# Substitutions in a minibinder against a VapC family toxin

The target was a type II toxin-antitoxin system VapC family toxin from an Acidobacteriota bacterium.

Target sequence: MQETLLDTDTISLFLRSQPSVMTEAGNYLKFYQGFTFSIISRFEVLRGLKIKNAQIQIAKFERISSISRVLNLNDAIILRASDIYADLYKHGQIIGDADILIAATALENNLPIITNNEKHFNRISGLQILNWNK

Starting binder sequence: VATEEELRRQKRRFKRAARRFRRNGGTNPEDARELAQALRRYSYSASQSGDPDSPLVIVEAFL

Predicted complex (target, then binder):
């Protein structure tokens, strides 16, 4: 089974116990014993939970994060993200900055992305896309 | 090939390690290491036995 980068959407579905995501995550964890996600997704999940004062969910997410590979940004990722933005702008297909940074993180680490937002990520050349909610 | 009793034993050990990890807030490195070890052993036993419930048992440890 291949290591994959989970986007923010997929992590949120896991925290909500969405059935197909739970089954796929359980099978993944047999091989990797933790998730892999971007520092950007960590920010997005935490800000959403903090707006709601969801302390139980924050505690659950912090436990998951503590055993996970949280991938930091670096200059190579920033340069790739800027190239992605410029290309999408020229084709009238801009997506949000967080999605671009997450995609660049996946590309620079040679990882597929797990997302429920396939239409957004399909616009990015070279990105392998999987979906646990299908 | 893991016996049915061995699978039950590894499942119990995994659930205990997960409860301790959660109870201590998930920030204790020794709890995380013990959980990872128990997870590997349970995953191996479940794989050998073809246990269809193991994915859900595993994810519930983190929730």
């Amino acid at each position: 089974m291949q290591e994959t980068l989970l986007d923010t959407d997929t992590i949120s579905l896991f925290l909500r116990s969405q059935p197909s995501v739970m089954t796929e995550a359980g099978n993944y964890l047999k091989f990797y014993q933790g998730f892999t996600f971007s520092i950007i997704s960590r920010f997005e999940v935490l800000r959403g939970l903090k707006i709601k004062n969801a302390q139980i969910q924050i505690a659950k997410f912090e436990r998951i994060s503590s055993i996970s590979r949280v991938l930091n940004l670096n200059d190579a990722i920033i340069l790739r993200a800027s190239d992605i933005y410029a290309d999408l702008y020229k084709h009238g297909q801009i997506i949000g900055d967080a999605d671009i940074l997450i995609a660049a993180t996946a590309l620079e680490n040679n990882l597929p992305i797990i997302t429920n937002n396939e239409k957004h990520f399909n616009r990015i050349s070279g990105l392998q896309i999987l979906n646990w909610n299908k | 090939v893991a016996t049915e009793e061995e699978l039950r034993r590894q499942k119990r050990r995994f659930k205990r390690a997960a409860r301790r990890f959660r109870r201590n807030g998930g920030t204790n490195p020794e709890d995380a290491r013990e959980l990872a070890q128990a997870l590997r052993r349970y995953s191996y036993s479940a794989s050998q036995s073809g246990d269809p419930d193991s994915p859900l048992v595993i994810v519930e440890a983190f929730l």

Structures and binding changes alike were predicted by computer, not measured in the lab.

## Round 1: S to A at position 43, I to V at position 58

The predicted effect of these substitutions on binding was strongly unfavorable, and the starting design remained the parent sequence. Binder S43, in helix 2, had rested against target K30, and I58, in helix 3, against target L29 and K30. Trimming both may have loosened that packing, but the variant could not be placed reliably, and neither change could be blamed alone.

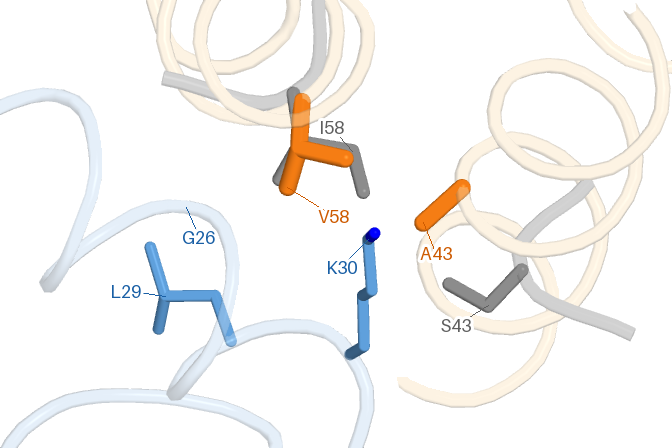
S to A at position 43 and I to V at position 58 (old side chains gray, new orange), with target G26, L29 and K30 (blue). Throughout, dashed lines are the polar contacts of just the one model drawn; the text follows the consensus of the predictions, so the two can differ.

## Round 2: A to K at position 36

With K at position 36, predicted binding was stronger than for the parent sequence, and the substitution was kept. The small A in helix 2 had only grazed target Q33. K36 lay against target Q33 and I67 and hydrogen-bonded to the I67 backbone. Its long hydrocarbon stem and terminal amine probably let it supply both packing and a polar anchor.

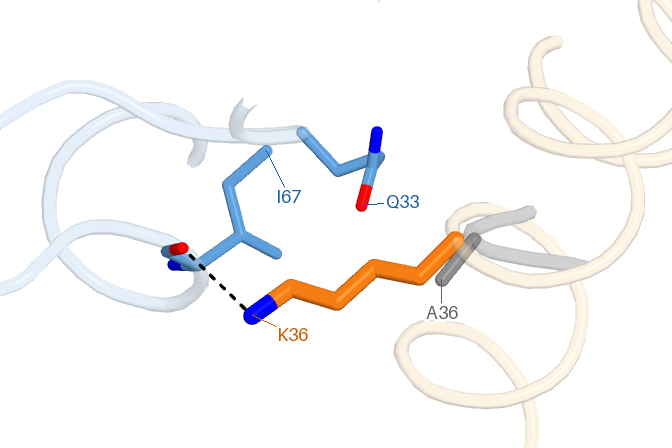
A to K at position 36, with target Q33 and I67.

## Round 3: S to E at position 43, P to H at position 55

This pair sharply lowered predicted affinity and was dropped. Binder S43 had touched target K30, while P55 in helix 3 had fitted against target G26, N27 and K30. No dependable binding arrangement emerged afterward. Although E can pair with K, two larger side chains may have crowded a place where the helices approached closely.

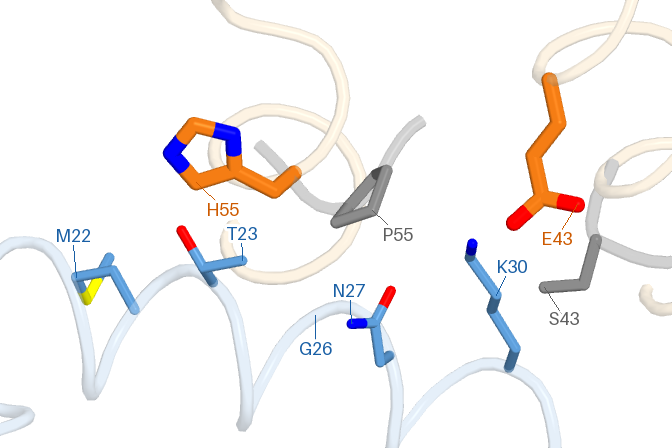
S to E at position 43 and P to H at position 55, with target G26, N27 and K30.

## Round 4: F to R at position 62, L to F at position 63

The computed effect of these substitutions was very unfavorable, so the parent sequence stood. At the binder's C-terminal end, F62 had covered target L29 and I67, and L63 had met target F14 and M22. The variant's placement was uncertain. Putting charged R on a hydrophobic patch was a plausible cause, though it was never tested alone.

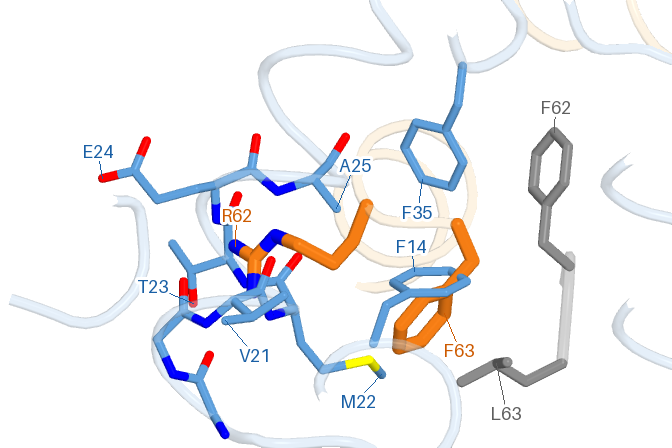
F to R at position 62 and L to F at position 63, overlaid on the earlier pose, with target F14 and M22.

## Round 5: L to K at position 63

With K at position 63, modelled binding was about the same as for the parent sequence, which was retained. The binder's last residue gave up its packing against target F14 and M22, and its backbone formed a hydrogen bond to target R63. A hydrophobic side chain therefore seemed dispensable here.

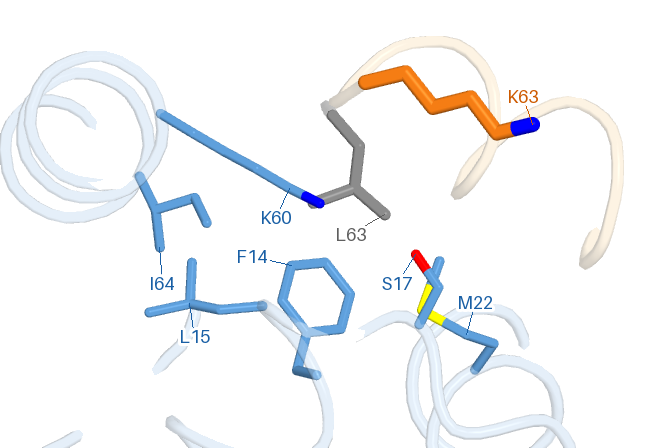
L to K at position 63, with target F14, M22 and K60.

## Round 6: G to K at position 26, V to L at position 59

These substitutions reduced predicted affinity and were discarded. The backbone of G26, in a binder loop, had hydrogen-bonded to target S66, and V59 in helix 3 had touched target F14, M22 and A25. The variant sat differently, with K26 bonding to the backbone of target K30 and L59 lying against target L29, I64 and I67. Either larger residue might have disturbed the original fit.

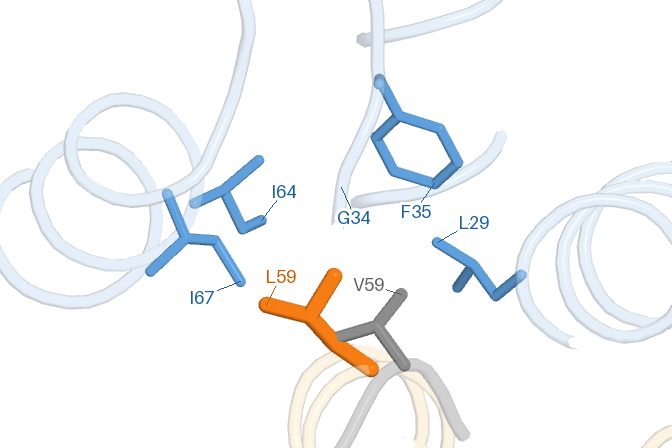
V to L at position 59, with the old binder overlaid on the new pose beside target L29, I64 and I67.

## Round 7: L to D at position 63

The predicted effect of D at position 63 was strongly unfavorable, and L stayed. The parent's contacts with target F14 and M22 gave way to a complex with no reliable arrangement. Since K had been tolerated, lost hydrophobic packing was an insufficient explanation. More likely, a short, negatively charged side chain suited this surface poorly, whereas the long K could hold its charge clear.

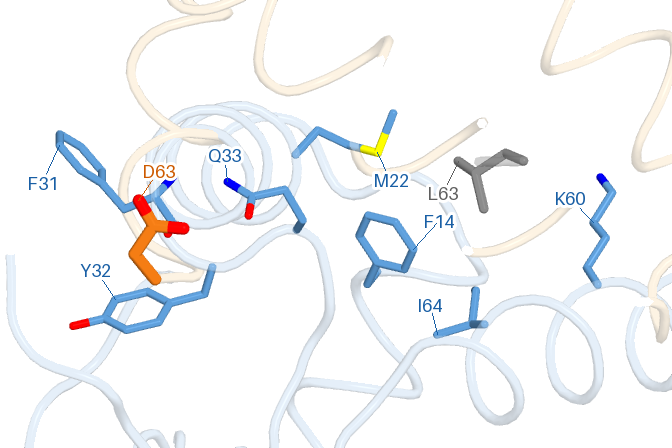
L to D at position 63, overlaid on the earlier pose, with target F14, M22 and K60.

## Round 8: G to L at position 26

With L at position 26, predicted binding was weaker than for the parent sequence, so G remained. The loop traded its backbone hydrogen bond to target S66 for packing against target E62 and R63, and binder S43 gained a hydrogen bond to the backbone of target K30. Both variants lacking G26 fared worse, suggesting that the loop benefited from its conformational freedom.

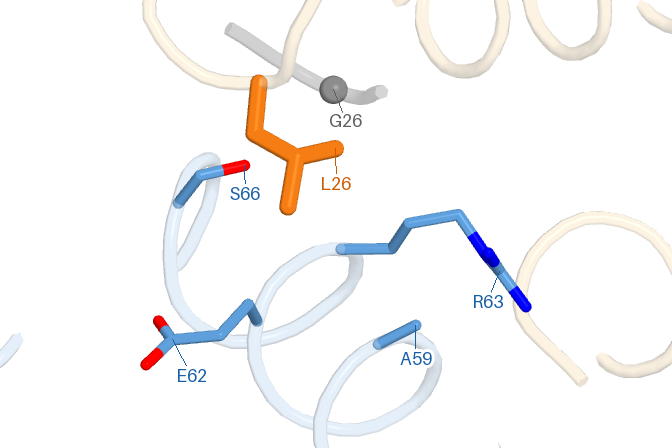
G to L at position 26, with target E62, R63 and S66.

## Round 9: E to Q at position 4

This substitution raised predicted affinity and entered the parent sequence. It removed a negative charge from helix 1, but neither E4 nor Q4 touched the target consistently, so the contacts did not explain the gain.

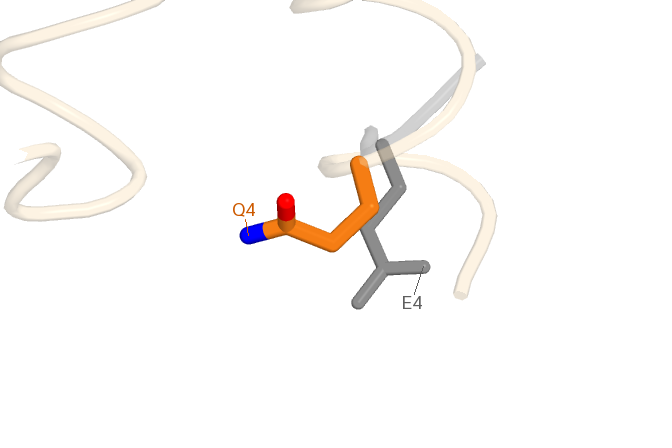
E to Q at position 4, with no target residue near enough to draw.

## Round 10: I to Q at position 58

The modelled effect of Q at position 58 was severely unfavorable, and it was rejected. Binder I58 had nestled against target L29 and K30, whereas the variant had no trustworthy placement. L29 and the hydrocarbon stem of K30 offered a nonpolar surface, where an amide would probably shed water without finding replacement hydrogen bonds.

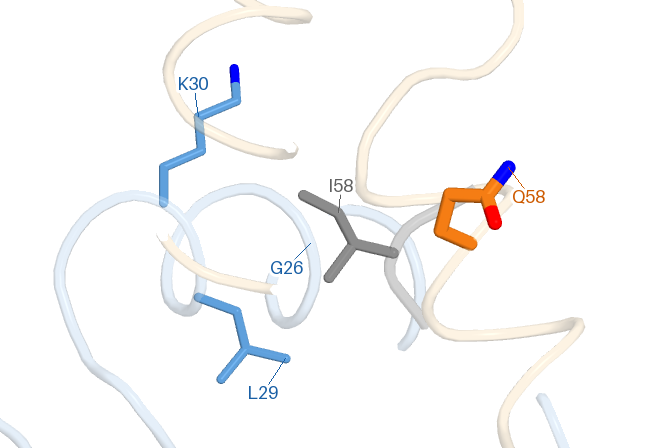
I to Q at position 58, with target G26, L29 and K30.

## Round 11: V to A at position 59, F to P at position 62

With both substitutions in place, predicted binding was far weaker than for the parent sequence, and the pair was dropped. Binder V59 had contacted target F14, M22 and A25, and F62 target L29 and I67. The new contacts could not be assigned with confidence. P removed an aromatic ring and may have distorted helix 3, but this round alone could not separate the two changes.

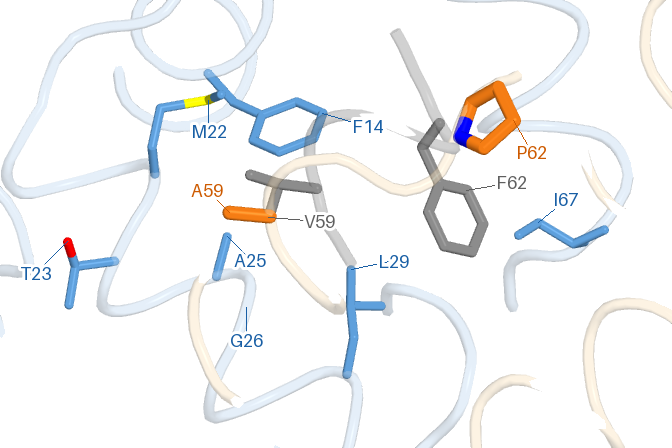
V to A at position 59 and F to P at position 62, overlaid on the earlier pose, with target M22, L29 and I67.

## Round 12: F to Y at position 21

This substitution greatly lowered expected affinity and was not kept. Like F21, Y21 in helix 1 lay against target R63 and I67, and it even added a hydrogen bond to target S66. These contacts did not explain the loss, although partly burying a hydroxyl can cost more than its hydrogen bond repays.

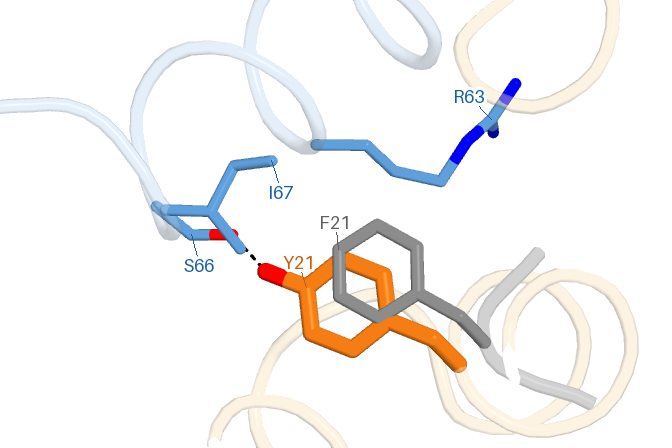
F to Y at position 21, with target R63, S66 and I67.

## Round 13: R to H at position 40, V to P at position 59

The predicted effect of this pair was highly unfavorable, leaving the parent sequence unchanged. Binder R40 had leaned on target Q33, and V59 on target F14, M22 and A25. No convincing complex formed in the prediction. P lacks the backbone hydrogen-bond donor that a helix needs and may have disrupted helix 3, though the shorter H40 could also have contributed.

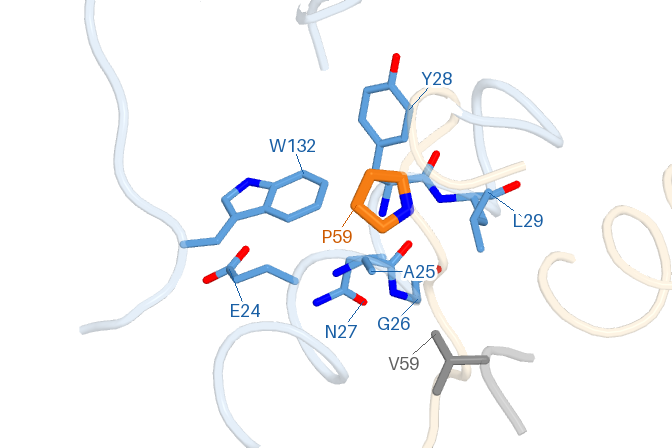
V to P at position 59, overlaid on the earlier pose, with target A25, G26 and L29.

## Round 14: V to A at position 59

With A at position 59 on its own, computed binding was stronger than for the parent sequence, and it was carried forward. A59 touched only target M22, giving up F14 and A25. Meanwhile binder I58 reached target G26, E60 reached target M22, and L63 reached target L15. The smaller side chain apparently let helix 3 settle closer, and the result pointed to P62 as the trouble in round 11.

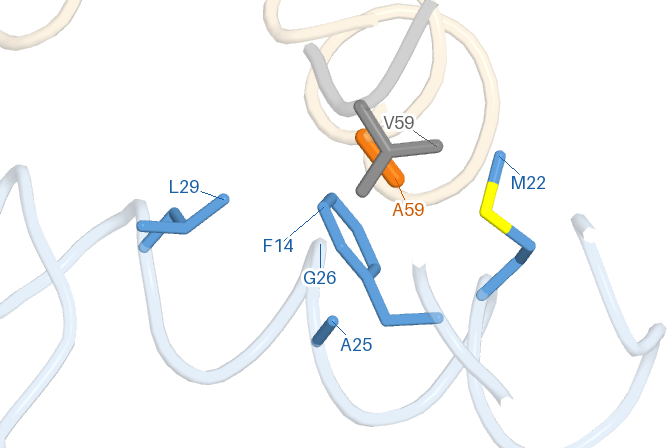
V to A at position 59, with target F14, M22, A25 and G26.

## Round 15: R to E at position 9, E to Q at position 60

Together these substitutions increased predicted affinity, and both were kept. Position 9 in helix 1 had no consistent target contact before or after, while position 60 in helix 3 stayed against target M22. The unchanged contacts offered no explanation, and this round could credit neither substitution separately.

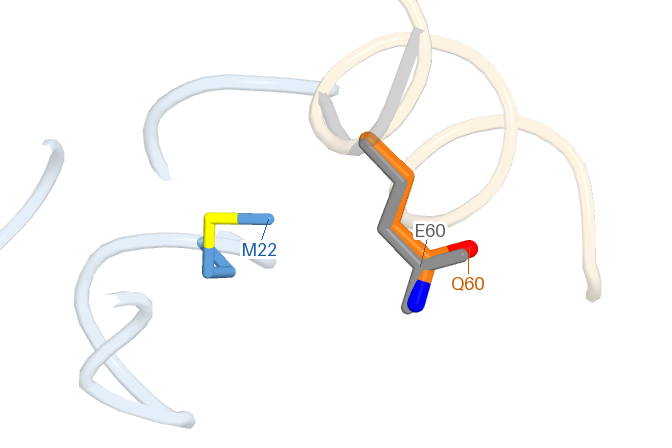
E to Q at position 60, with target M22.

## Round 16: F to W at position 21, A to I at position 32

The modelled effect of this pair was favorable, and both joined the parent sequence. Binder W21 preserved the contacts with target R63 and I67. In helix 2, A32 had only brushed target I67, whereas I32 pressed against S66 and I67. Binder L35 also reached I67, while binder G26 lost its hydrogen bond to target S66. Fuller hydrophobic enclosure of I67 probably outweighed that loss, though neither substitution was isolated.

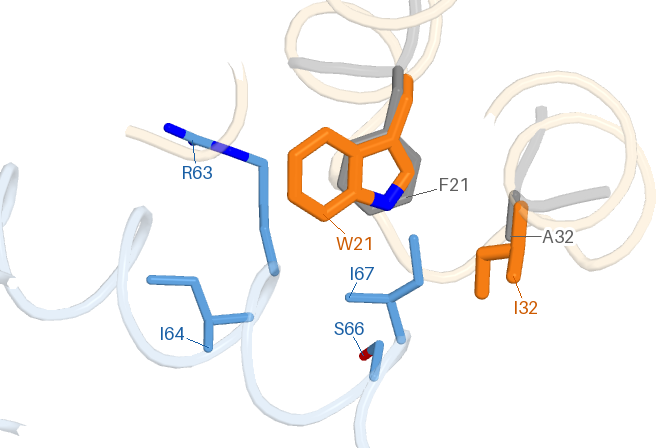
F to W at position 21 and A to I at position 32, with target R63, S66 and I67.

## Round 17: L to E at position 39, A to K at position 59

With these substitutions, predicted binding was much weaker than for the parent sequence, and both were rejected. Binder L39 in helix 2 had lain against target L29 and Q33, and A59 against target M22. The variant could not be positioned reliably. Each change put a charge into largely nonpolar packing, so either could have been responsible.

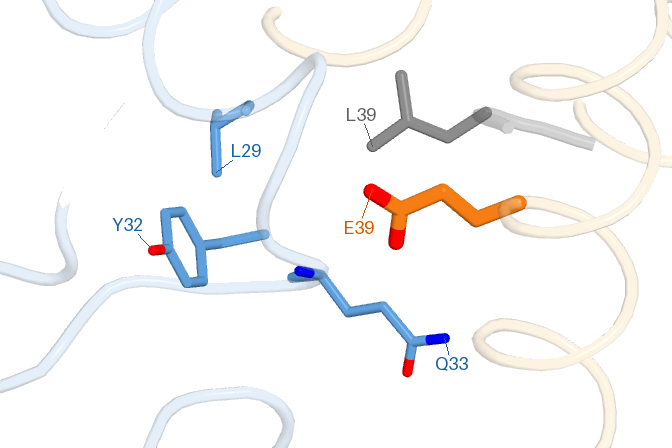
L to E at position 39, with target L29, Y32 and Q33.

## Round 18: I to V at position 58

This substitution left predicted affinity essentially unchanged, and I stayed. V58 still met target L29 and K30 but no longer G26. Binder S54 gained packing against target K30, while L39, P55 and Q60 lost theirs against target L29, K30 and M22, respectively. Set beside round 10, this suggested that hydrophobicity mattered more than exact size. It also cast suspicion on A43 in round 1, although the parent sequence had since changed.

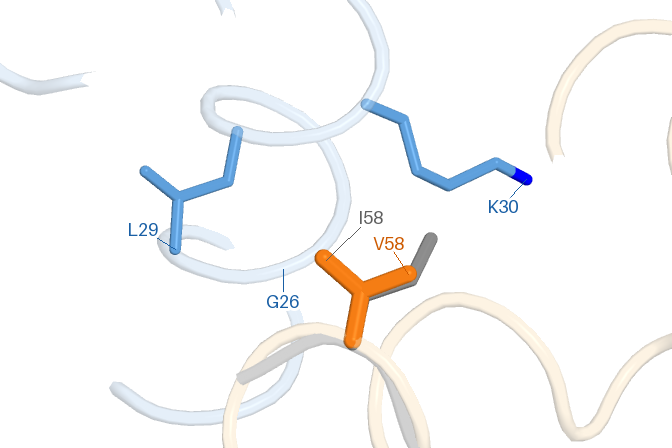
I to V at position 58, with target G26, L29 and K30.

## Round 19: Q to E at position 60

The predicted effect of restoring E at position 60 was negligible, so Q remained. Both side chains rested against target M22, presumably through their similar hydrocarbon stems. This hinted that the gain in round 15 owed more to binder E9, despite its lack of steady contact.

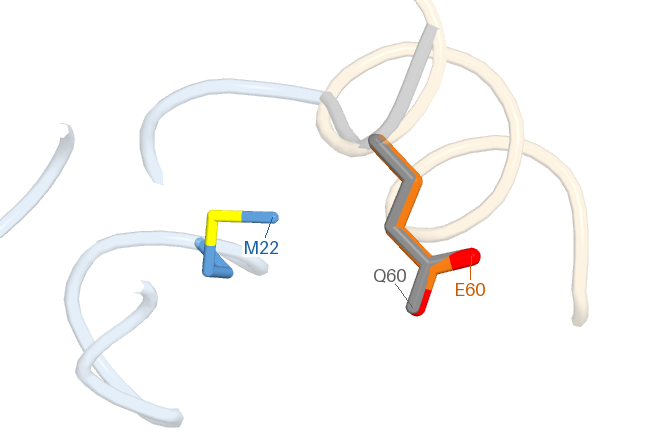
Q to E at position 60, with target M22.

## The final design

The best design came from round 16 and was predicted to bind far better than the start, with a confidently modelled interface. Its substituted residues were Q4, E9, W21, I32, K36, A59 and Q60.

Final sequence: VATQEELREQKRRFKRAARRWRRNGGTNPEDIRELKQALRRYSYSASQSGDPDSPLVIAQAFL

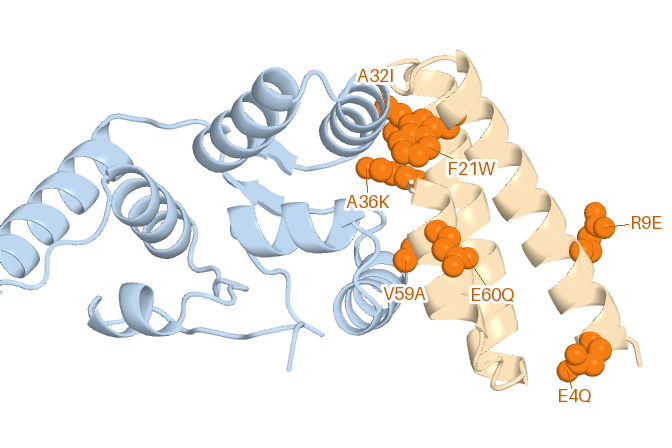
The final complex, with the target pale blue, the binder pale orange and side chains that differ from the start as orange spheres.

## What this target wants from a binder

Around target I67, the predictions favored a hydrophobic enclosure: binder W21 and I32 together, supported by L35 and F62, with the long K36 reaching the I67 backbone. Along the target helix from M22 to K30, they favored close, largely nonpolar packing, with a small A at binder position 59 and I or V at 58. Binder L39, S43, P55 and F62 also lined this surface and seemed worth preserving, though they were changed only in pairs. Position 60 accepted Q or E, and position 63 accepted L or K.

The predictions disfavored Y at binder position 21, polar Q at 58, acidic D at 63 and replacement of the loop's G26. Paired substitutions also suggested avoiding P at 59 or 62 and charges at 39, 59 or 62.